Client: The target is 2,3,4,5-tetrahydropyridine-2,6-dicarboxylate N-acetyltransferase, or a domain of it: MPFYKLGDVSPKLPENGNYWVAPCASLIGNVQLDEEASIWFGAVLRGDNELIHIGARSNIQDGSVLHTDLGYPLVIEANCTIGHKAILHGCCVGEGSLIGMGATVLNGVKIGKGCIIGANALIPEGKIIPDGSLVVGTPGKVIRSLDEKTRAMLIRSADGYVMNSQRFKSQLVEI

The starting design is a 70-residue minibinder: DDSDLREDFIEIMEDMLKEYAEDMSPDIRERARSMIRSAKNSSDEQMLEQFMIFLAVLFHAIERAERESQ

Predicted starting complex, target first:
Amino acid sequence: MPFYKLGDVSPKLPENGNYWVAPCASLIGNVQLDEEASIWFGAVLRGDNELIHIGARSNIQDGSVLHTDLGYPLVIEANCTIGHKAILHGCCVGEGSLIGMGATVLNGVKIGKGCIIGANALIPEGKIIPDGSLVVGTPGKVIRSLDEKTRAMLIRSADGYVMNSQRFKSQLVEI
Amino acid sequence: DDSDLREDFIEIMEDMLKEYAEDMSPDIRERARSMIRSAKNSSDEQMLEQFMIFLAVLFHAIERAERESQ
């Protein structure tokens, strides 16, 4: 089972069961999933400090590591895509944003709505990323504003993962 | 329902290639076009992963162009 209680603190899940968590993921303690959230293979959400909140219809892809420090809760708002092997630490990711594979987002970062964080980018502690930003590099730098069509596409990406998580929930069988 | 996720993603990838073409070398533009052609034959599930890879290729090219513009 991917769920772990730490002391008296357990992950909080939608009561109607409308979510999916891969068998080899690890969700520990102070973690909350909203409806249609999905947590993919090998992801680790270690809620031994502040809350880790995964908003509705958001996906945490394979091998990603989510953690917090005291005073730095981790909030992923609705309709976000967190790419493979991302490292998110005590940050806020605004609704409809996409975090590219391998990116690292550090404590106190606030990523606005409808942003794209490029693959392997590093977002330094405390940085504030405006809504609709394209960020690339190490350290991450805003290089463009995203148009409405691109921002709508980010929602479609999250929606695609909701549908794919439903497929895995119904069809995945260990042999 | 009647939604076509694959066609929607292909259209979006083509639009992004058009929008960011000035930030890409000719060989990277051709790589991106090849990825779009391959995506047209993909299942809906393969499309999600191909979209993520497309973004990685595109934004690495943009990052390189920004560094070289000095």

What is the site like?

Consultant: The binder's first helix lies along a target helix bearing K149, M153, R156 and S157, and also reaches R144. Its third helix runs from target G160 and Y161, across hydrophobic L98, M101 and I116, to the strand residues L134, V136 and I143. All structures and binding effects here are computed, not measured.

Client: Would the first trial, D4E+M16E+L48N, damage the interface?

Consultant: Yes, predicted binding suffers, so the start remains the incumbent. In that design, binder L48 rests against target G160 and Y161, M16 grazes T150, and D4 has no stable partner. The variant cannot be placed reliably on the target, so its contacts cannot tell us which change is responsible.

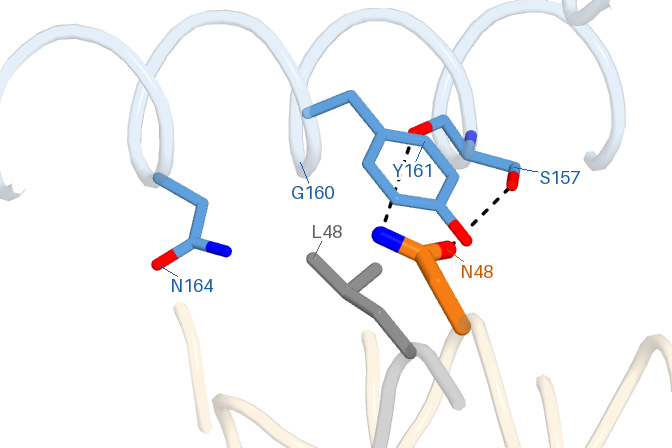
L48N near target S157, G160, Y161 and N164, with the old side chain gray, the new one orange and target residues blue. Each close-up shows one of several predicted models, with close polar atoms joined by dashes; only those that persist from model to model count as bonds in the text.

Client: Would H60T bind better or worse than the incumbent?

Consultant: Better, by prediction, and it becomes the incumbent. Neither histidine nor threonine at this third-helix position keeps steady contact with the target, and binder F51 loses its contact with target M153. The contacts do not explain the gain.

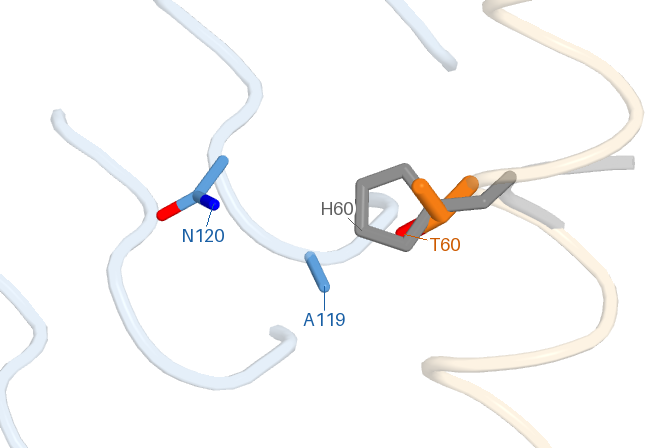
H60T beside target A119 and N120.

Client: Will the target be bound less tightly after Y20W+E45D+E63I?

Consultant: Yes, the prediction is much less tightly. In the incumbent, binder Y20 leans on target R144, E45 forms a salt bridge with R167, and E63 lies against V136 and G137. A bulkier ring, a shorter acid or a branched hydrophobe could each disturb these, but no dependable pose emerges to check.

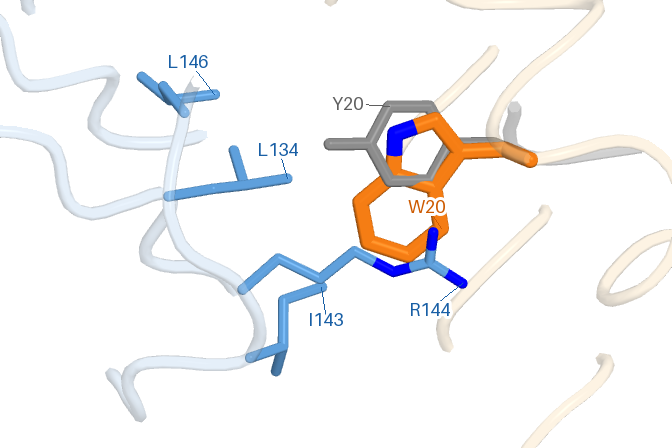
Y20W with target L134, I143, R144 and L146.

Client: What does S3E+L48N+F59T do to the strength of the complex?

Consultant: It strengthens the modelled complex greatly, and all three changes carry forward. Binder F59 lies against target I116 and L134, whereas the smaller T59 settles against G118 and V136 and hydrogen-bonds to the backbone of A119. N48 keeps the leucine's contacts and adds a hydrogen bond to target S157, while position 3 stays off the interface.

Binder L55 now reaches target I116 and I62 reaches V136, although E45 loses its salt bridge. I infer a closer fit of the third helix, without crediting any single change. L48N also appears in the first trial, so its company evidently matters.

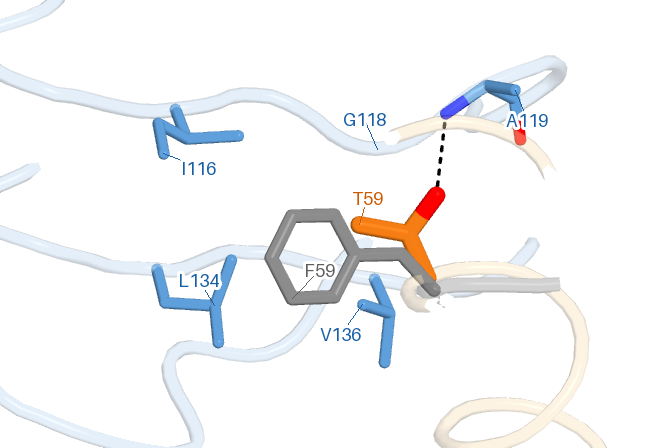
F59T among target I116, G118, A119, L134 and V136.

Client: Does F9M+M16E+I62V cost us anything in binding?

Consultant: Yes, a great deal of predicted binding is lost. Binder M9 keeps the phenylalanine's contact with target M153 but not S157. E16 exchanges a light touch on target I116 for a salt bridge with R144, and the shorter V62 holds I143 but lets go of V136. Thinner hydrophobic contact, or a charge near I116, may outweigh the new ion pair.

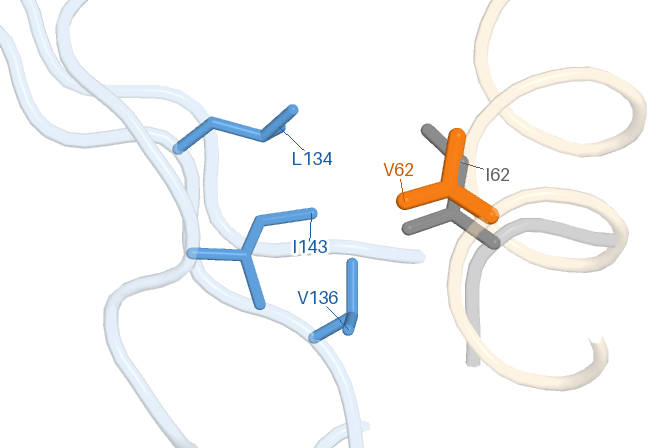
I62V facing target L134, V136 and I143.

Client: Assuming L5M+F9N+I62P were built, would it beat the incumbent?

Consultant: Probably not; it is predicted to fall far short. Binder M5 meets target R156 as the leucine does, but N9 gives up M153 and S157 for a hydrogen bond to R156. P62 loses both V136 and I143 on the target. Proline also lacks the backbone NH that a helix uses, so it may distort the third helix.

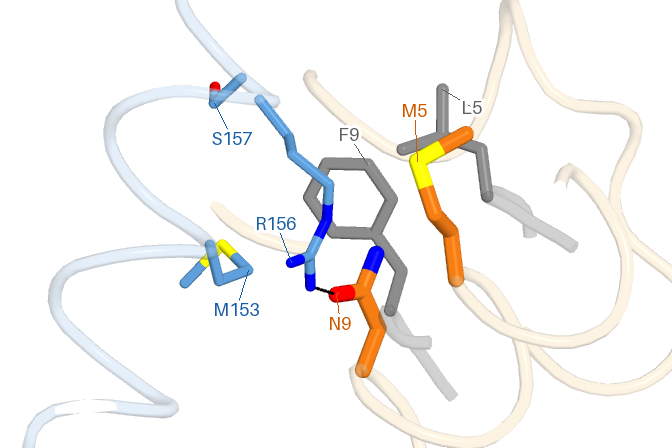
F9N and L5M beside target M153, R156 and S157.

Client: Would Y20P+E45Q+E66R harm the interface?

Consultant: Yes, binding likely suffers in the model. Binder P20 abandons the tyrosine's contacts with target L134 and R144. Neutral Q45 only brushes N164 and R167, while R66 meets I143 as the glutamate does. Binder I62 also slips off target V136. Losing the aromatic ring is a plausible cause, though it is not isolated.

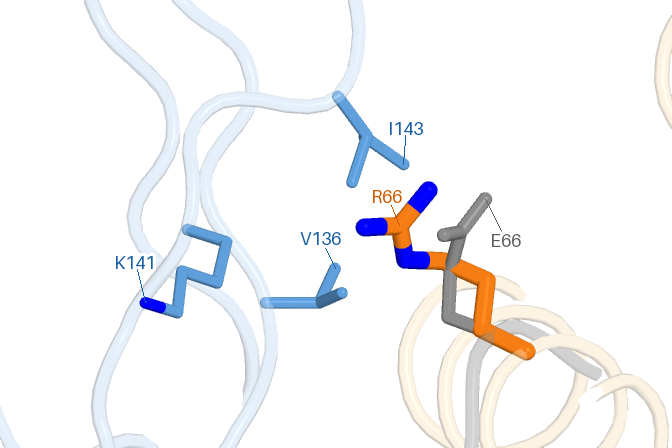
E66R near target V136, K141 and I143.

Client: Would I62G bind better or worse than the incumbent?

Consultant: Far worse, according to the prediction. Binder I62 covers target V136 and I143, and glycine reaches neither. Binder I53 also loses target M101, and E66 loses I143. This single change shows that the position matters, probably because isoleucine both buries a hydrophobic patch and supports the helix better than flexible glycine.

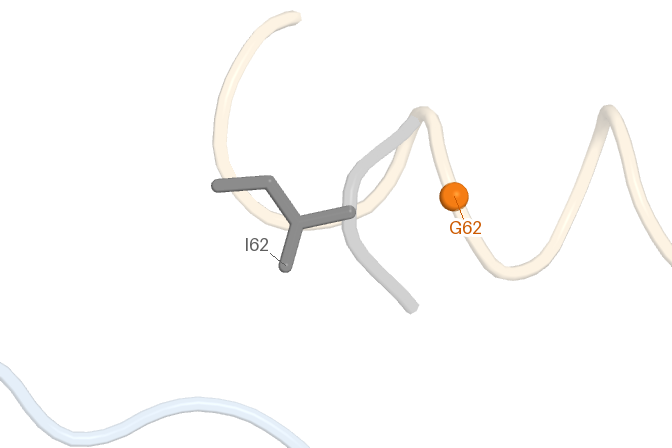
I62G, with the old binder laid onto the new pose and no target residue close enough to draw.

Client: Will the target be held less tightly after D8R+E11Q+A56G?

Consultant: Yes, far less tightly in the model. Binder D8 and E11 form salt bridges with target R156 and K149, respectively. Both bridges disappear, and R8 brings a positive charge close to K149. On the third helix, G56 loses the alanine's contact with target M101 and merely skims A119. Repulsion and a loosened third helix could both contribute.

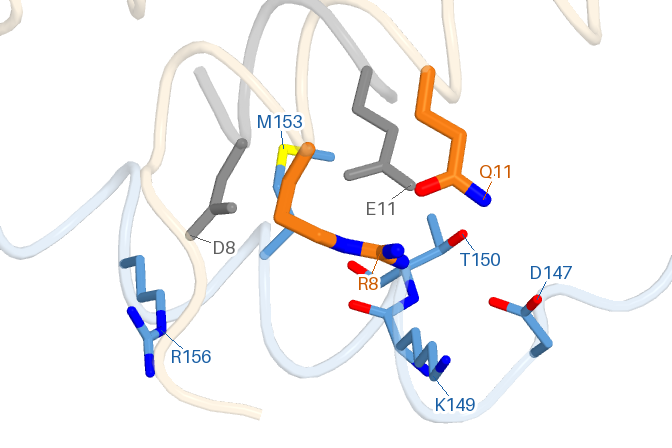
D8R and E11Q with target D147, K149, T150, M153 and R156.

Client: How does F9M+I12F+E63A affect the strength of the complex?

Consultant: It is predicted to strengthen it, and this variant becomes the incumbent. Binder M9 retains target M153 and S157, while F12 keeps M153 and trades K149 for T150. A63 makes only faint contact with V136 and G137, where the glutamate sits more fully. Binder F51 regains target M153, and D8 replaces D15 in pairing with K149. Better hydrophobic enclosure of M153 is one possible reason.

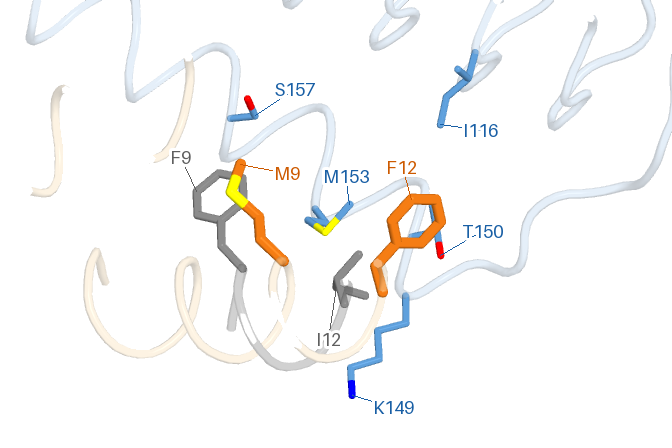
I12F and F9M around target I116, K149, T150, M153 and S157.

Client: Does D8S+S42A+T60V cost any binding?

Consultant: No cost is predicted; binding holds about level and the incumbent stays. Binder S8 still touches target M153 but forfeits the salt bridges to K149 and R156, suggesting that they are dispensable here. Loop position 42 remains off the interface, and V60 grazes target A119 just as the threonine now does.

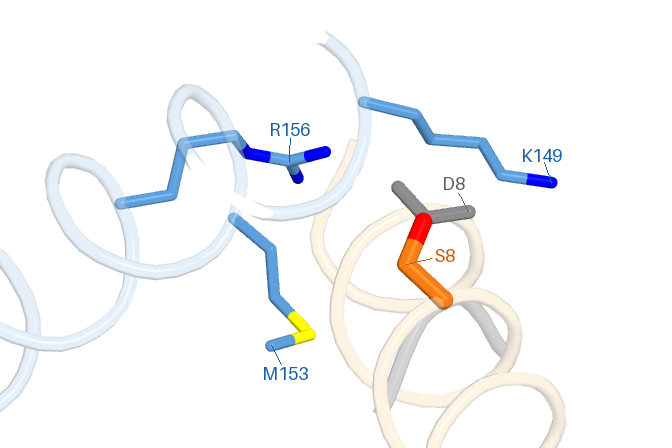
D8S beside target K149, M153 and R156.

Client: If D1G+D8S+I53G were built, would it beat the incumbent?

Consultant: Probably not; the predictions are about even. Binder S8 again loses its salt bridges, though D2 picks one up with target R156. Position 1 has no steady partner either way. G53 gives up target M101, and binder M52 loses T81, so those contacts also appear expendable in this combination.

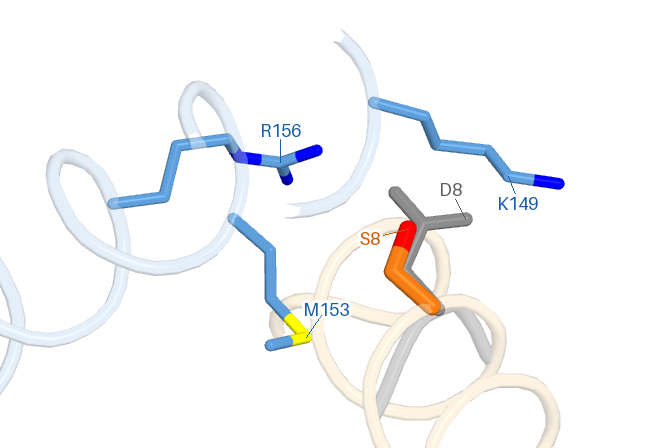
D8S with target K149, M153 and R156.

Client: Would L5G+D8K+E11D damage the interface?

Consultant: No, predicted binding holds, and we keep the incumbent. Binder G5 scarcely reaches target R156, K8 keeps only M153, and the shorter D11 no longer pairs with K149. Meanwhile, binder F12 gains target I116 and I62 regains V136. Since a lysine is tolerated here, positive charge at position 8 may not alone explain the drop with D8R+E11Q+A56G.

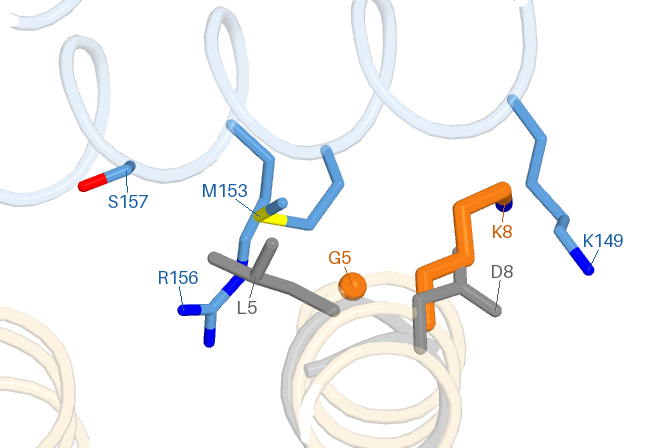
D8K and L5G near target K149, M153, R156 and S157.

Client: Would D8E+M9L+N48R bind better or worse?

Consultant: Neither; it is predicted to be about the same, so nothing carries forward. Binder E8 keeps the salt bridge to target R156 but not K149, and L9 keeps M153 but not S157. R48 stays against target Y161 and hydrogen-bonds to the backbone of G160, replacing the asparagine's bonds to S157 and Y161. This spot seems to accept different polar side chains.

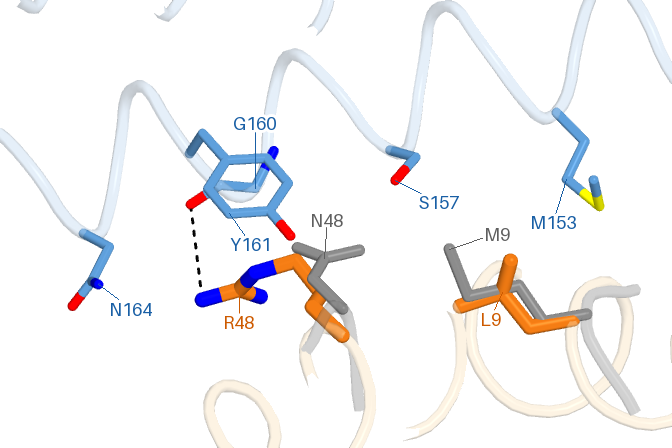
N48R and M9L alongside target M153, S157, G160, Y161 and N164.

Client: Will the target be bound less tightly after F12T?

Consultant: No, about equally tightly in the model, and the incumbent stays. Binder T12 loses target T150 but still touches M153, while D15 takes over D8's salt bridge to K149. The aromatic ring therefore looks unnecessary, which cautions against crediting I12F alone for the earlier gain.

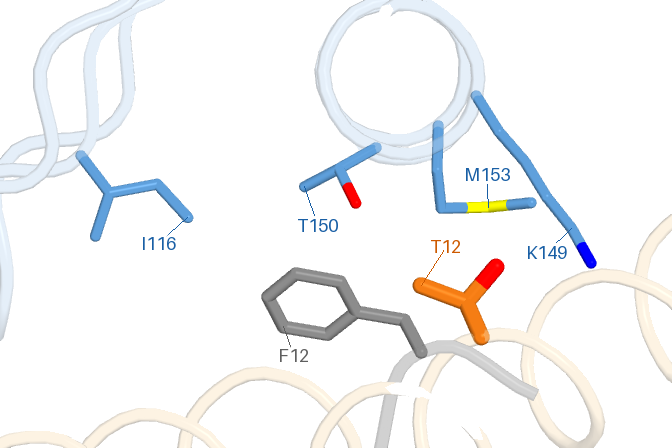
F12T with target I116, K149, T150 and M153.

Client: What does T59Y do to the strength of the complex?

Consultant: It weakens the predicted complex sharply. Binder Y59 lies against target I116 and L134, as the original phenylalanine does, and loses G118, V136 and the hydrogen bond to the A119 backbone. Binder D8 and M9 also come away from target M153. With both aromatic residues sitting alike, I infer that a ring is too bulky to nestle against this loop as threonine does.

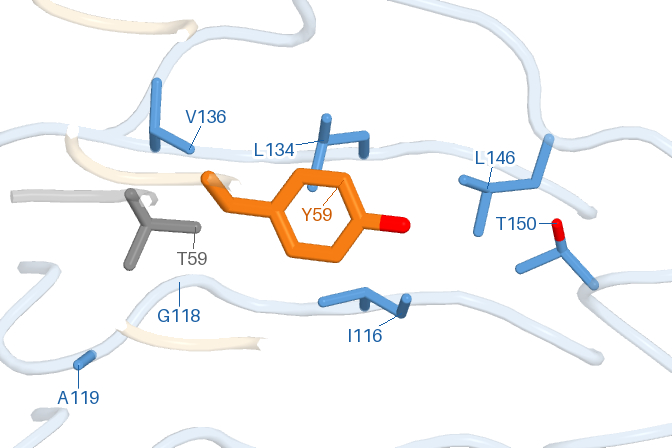
T59Y among target I116, G118, A119, L134, V136, L146 and T150.

Client: Does D1G+D2S+R31E cost us anything?

Consultant: No, computed binding holds about level, so the incumbent stands. None of the original residues, at the binder's N-terminus and on its second helix, has a steady target partner. Afterwards, G1 just brushes target R156 and binder I62 picks up V136, with no notable effect.

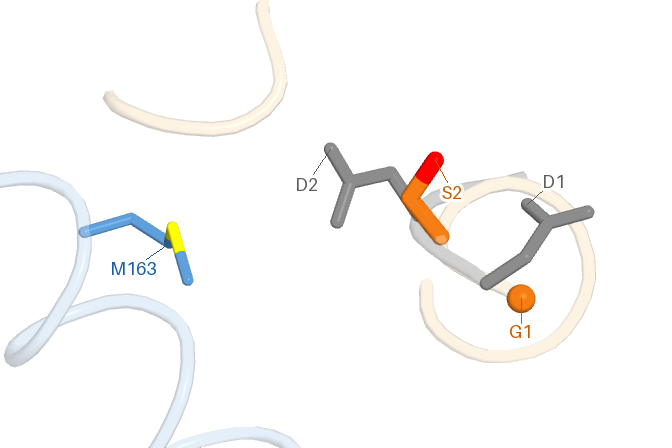
D1G and D2S with target M163.

Client: Assuming E19K+E49L+A63K were built, would it beat the incumbent?

Consultant: Probably not; it falls far short in the prediction. Binder K19 swaps the glutamate's salt bridge with target R144 for one with D147. L49 only skims H84 and Y161, and K63 presses more fully against V136 and G137. Binder N48 also loses its hydrogen bond to target S157. Lysines near basic R144 and hydrophobic V136 may be poor matches, but the changes are not separated.

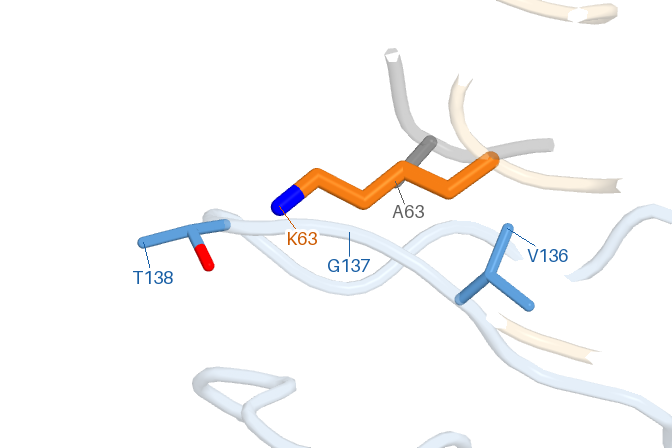
A63K beside target V136, G137 and T138.

Client: Which design is best overall?

Consultant: The one carrying S3E+F9M+I12F+L48N+F59T+H60T+E63A. It has a confidently modelled interface and is predicted to bind far better than the start: DDEDLREDMIEFMEDMLKEYAEDMSPDIRERARSMIRSAKNSSDEQMNEQFMIFLAVLTTAIARAERESQ

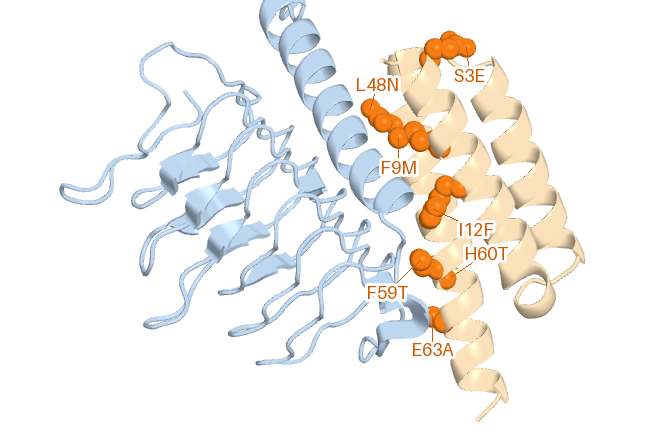
The whole final complex, with the target pale blue, the binder pale orange and side chains that differ from the start as orange spheres.

Client: What does this target want from a binder?

Consultant: The predictions favor a closely seated third helix, and single changes give the clearest support at binder positions 59 and 62. Position 59 suits a small threonine that hydrogen-bonds to the target's A119 backbone. Position 62 suits isoleucine against target I143, with V136 nearby. Between these and a polar hydrogen-bonding residue at 48, binder F51, M52, L55 and A56 cover the hydrophobic surface around target L98, M101 and I116. Threonine is favored over histidine at 60, for reasons the contacts leave open.

On the first helix, the favored design sets hydrophobic residues at 9 and 12 against target M153, though threonine also serves at 12. It holds binder E19 and Y20 against target R144. The salt bridges from positions 8 and 11 look negotiable.

The predictions argue most directly against tyrosine at 59 and glycine at 62. Evidence from combined changes also discourages valine or proline at 62, proline or tryptophan at 20, glutamate at 16, glycine at 56, and lysine at 19 or 63.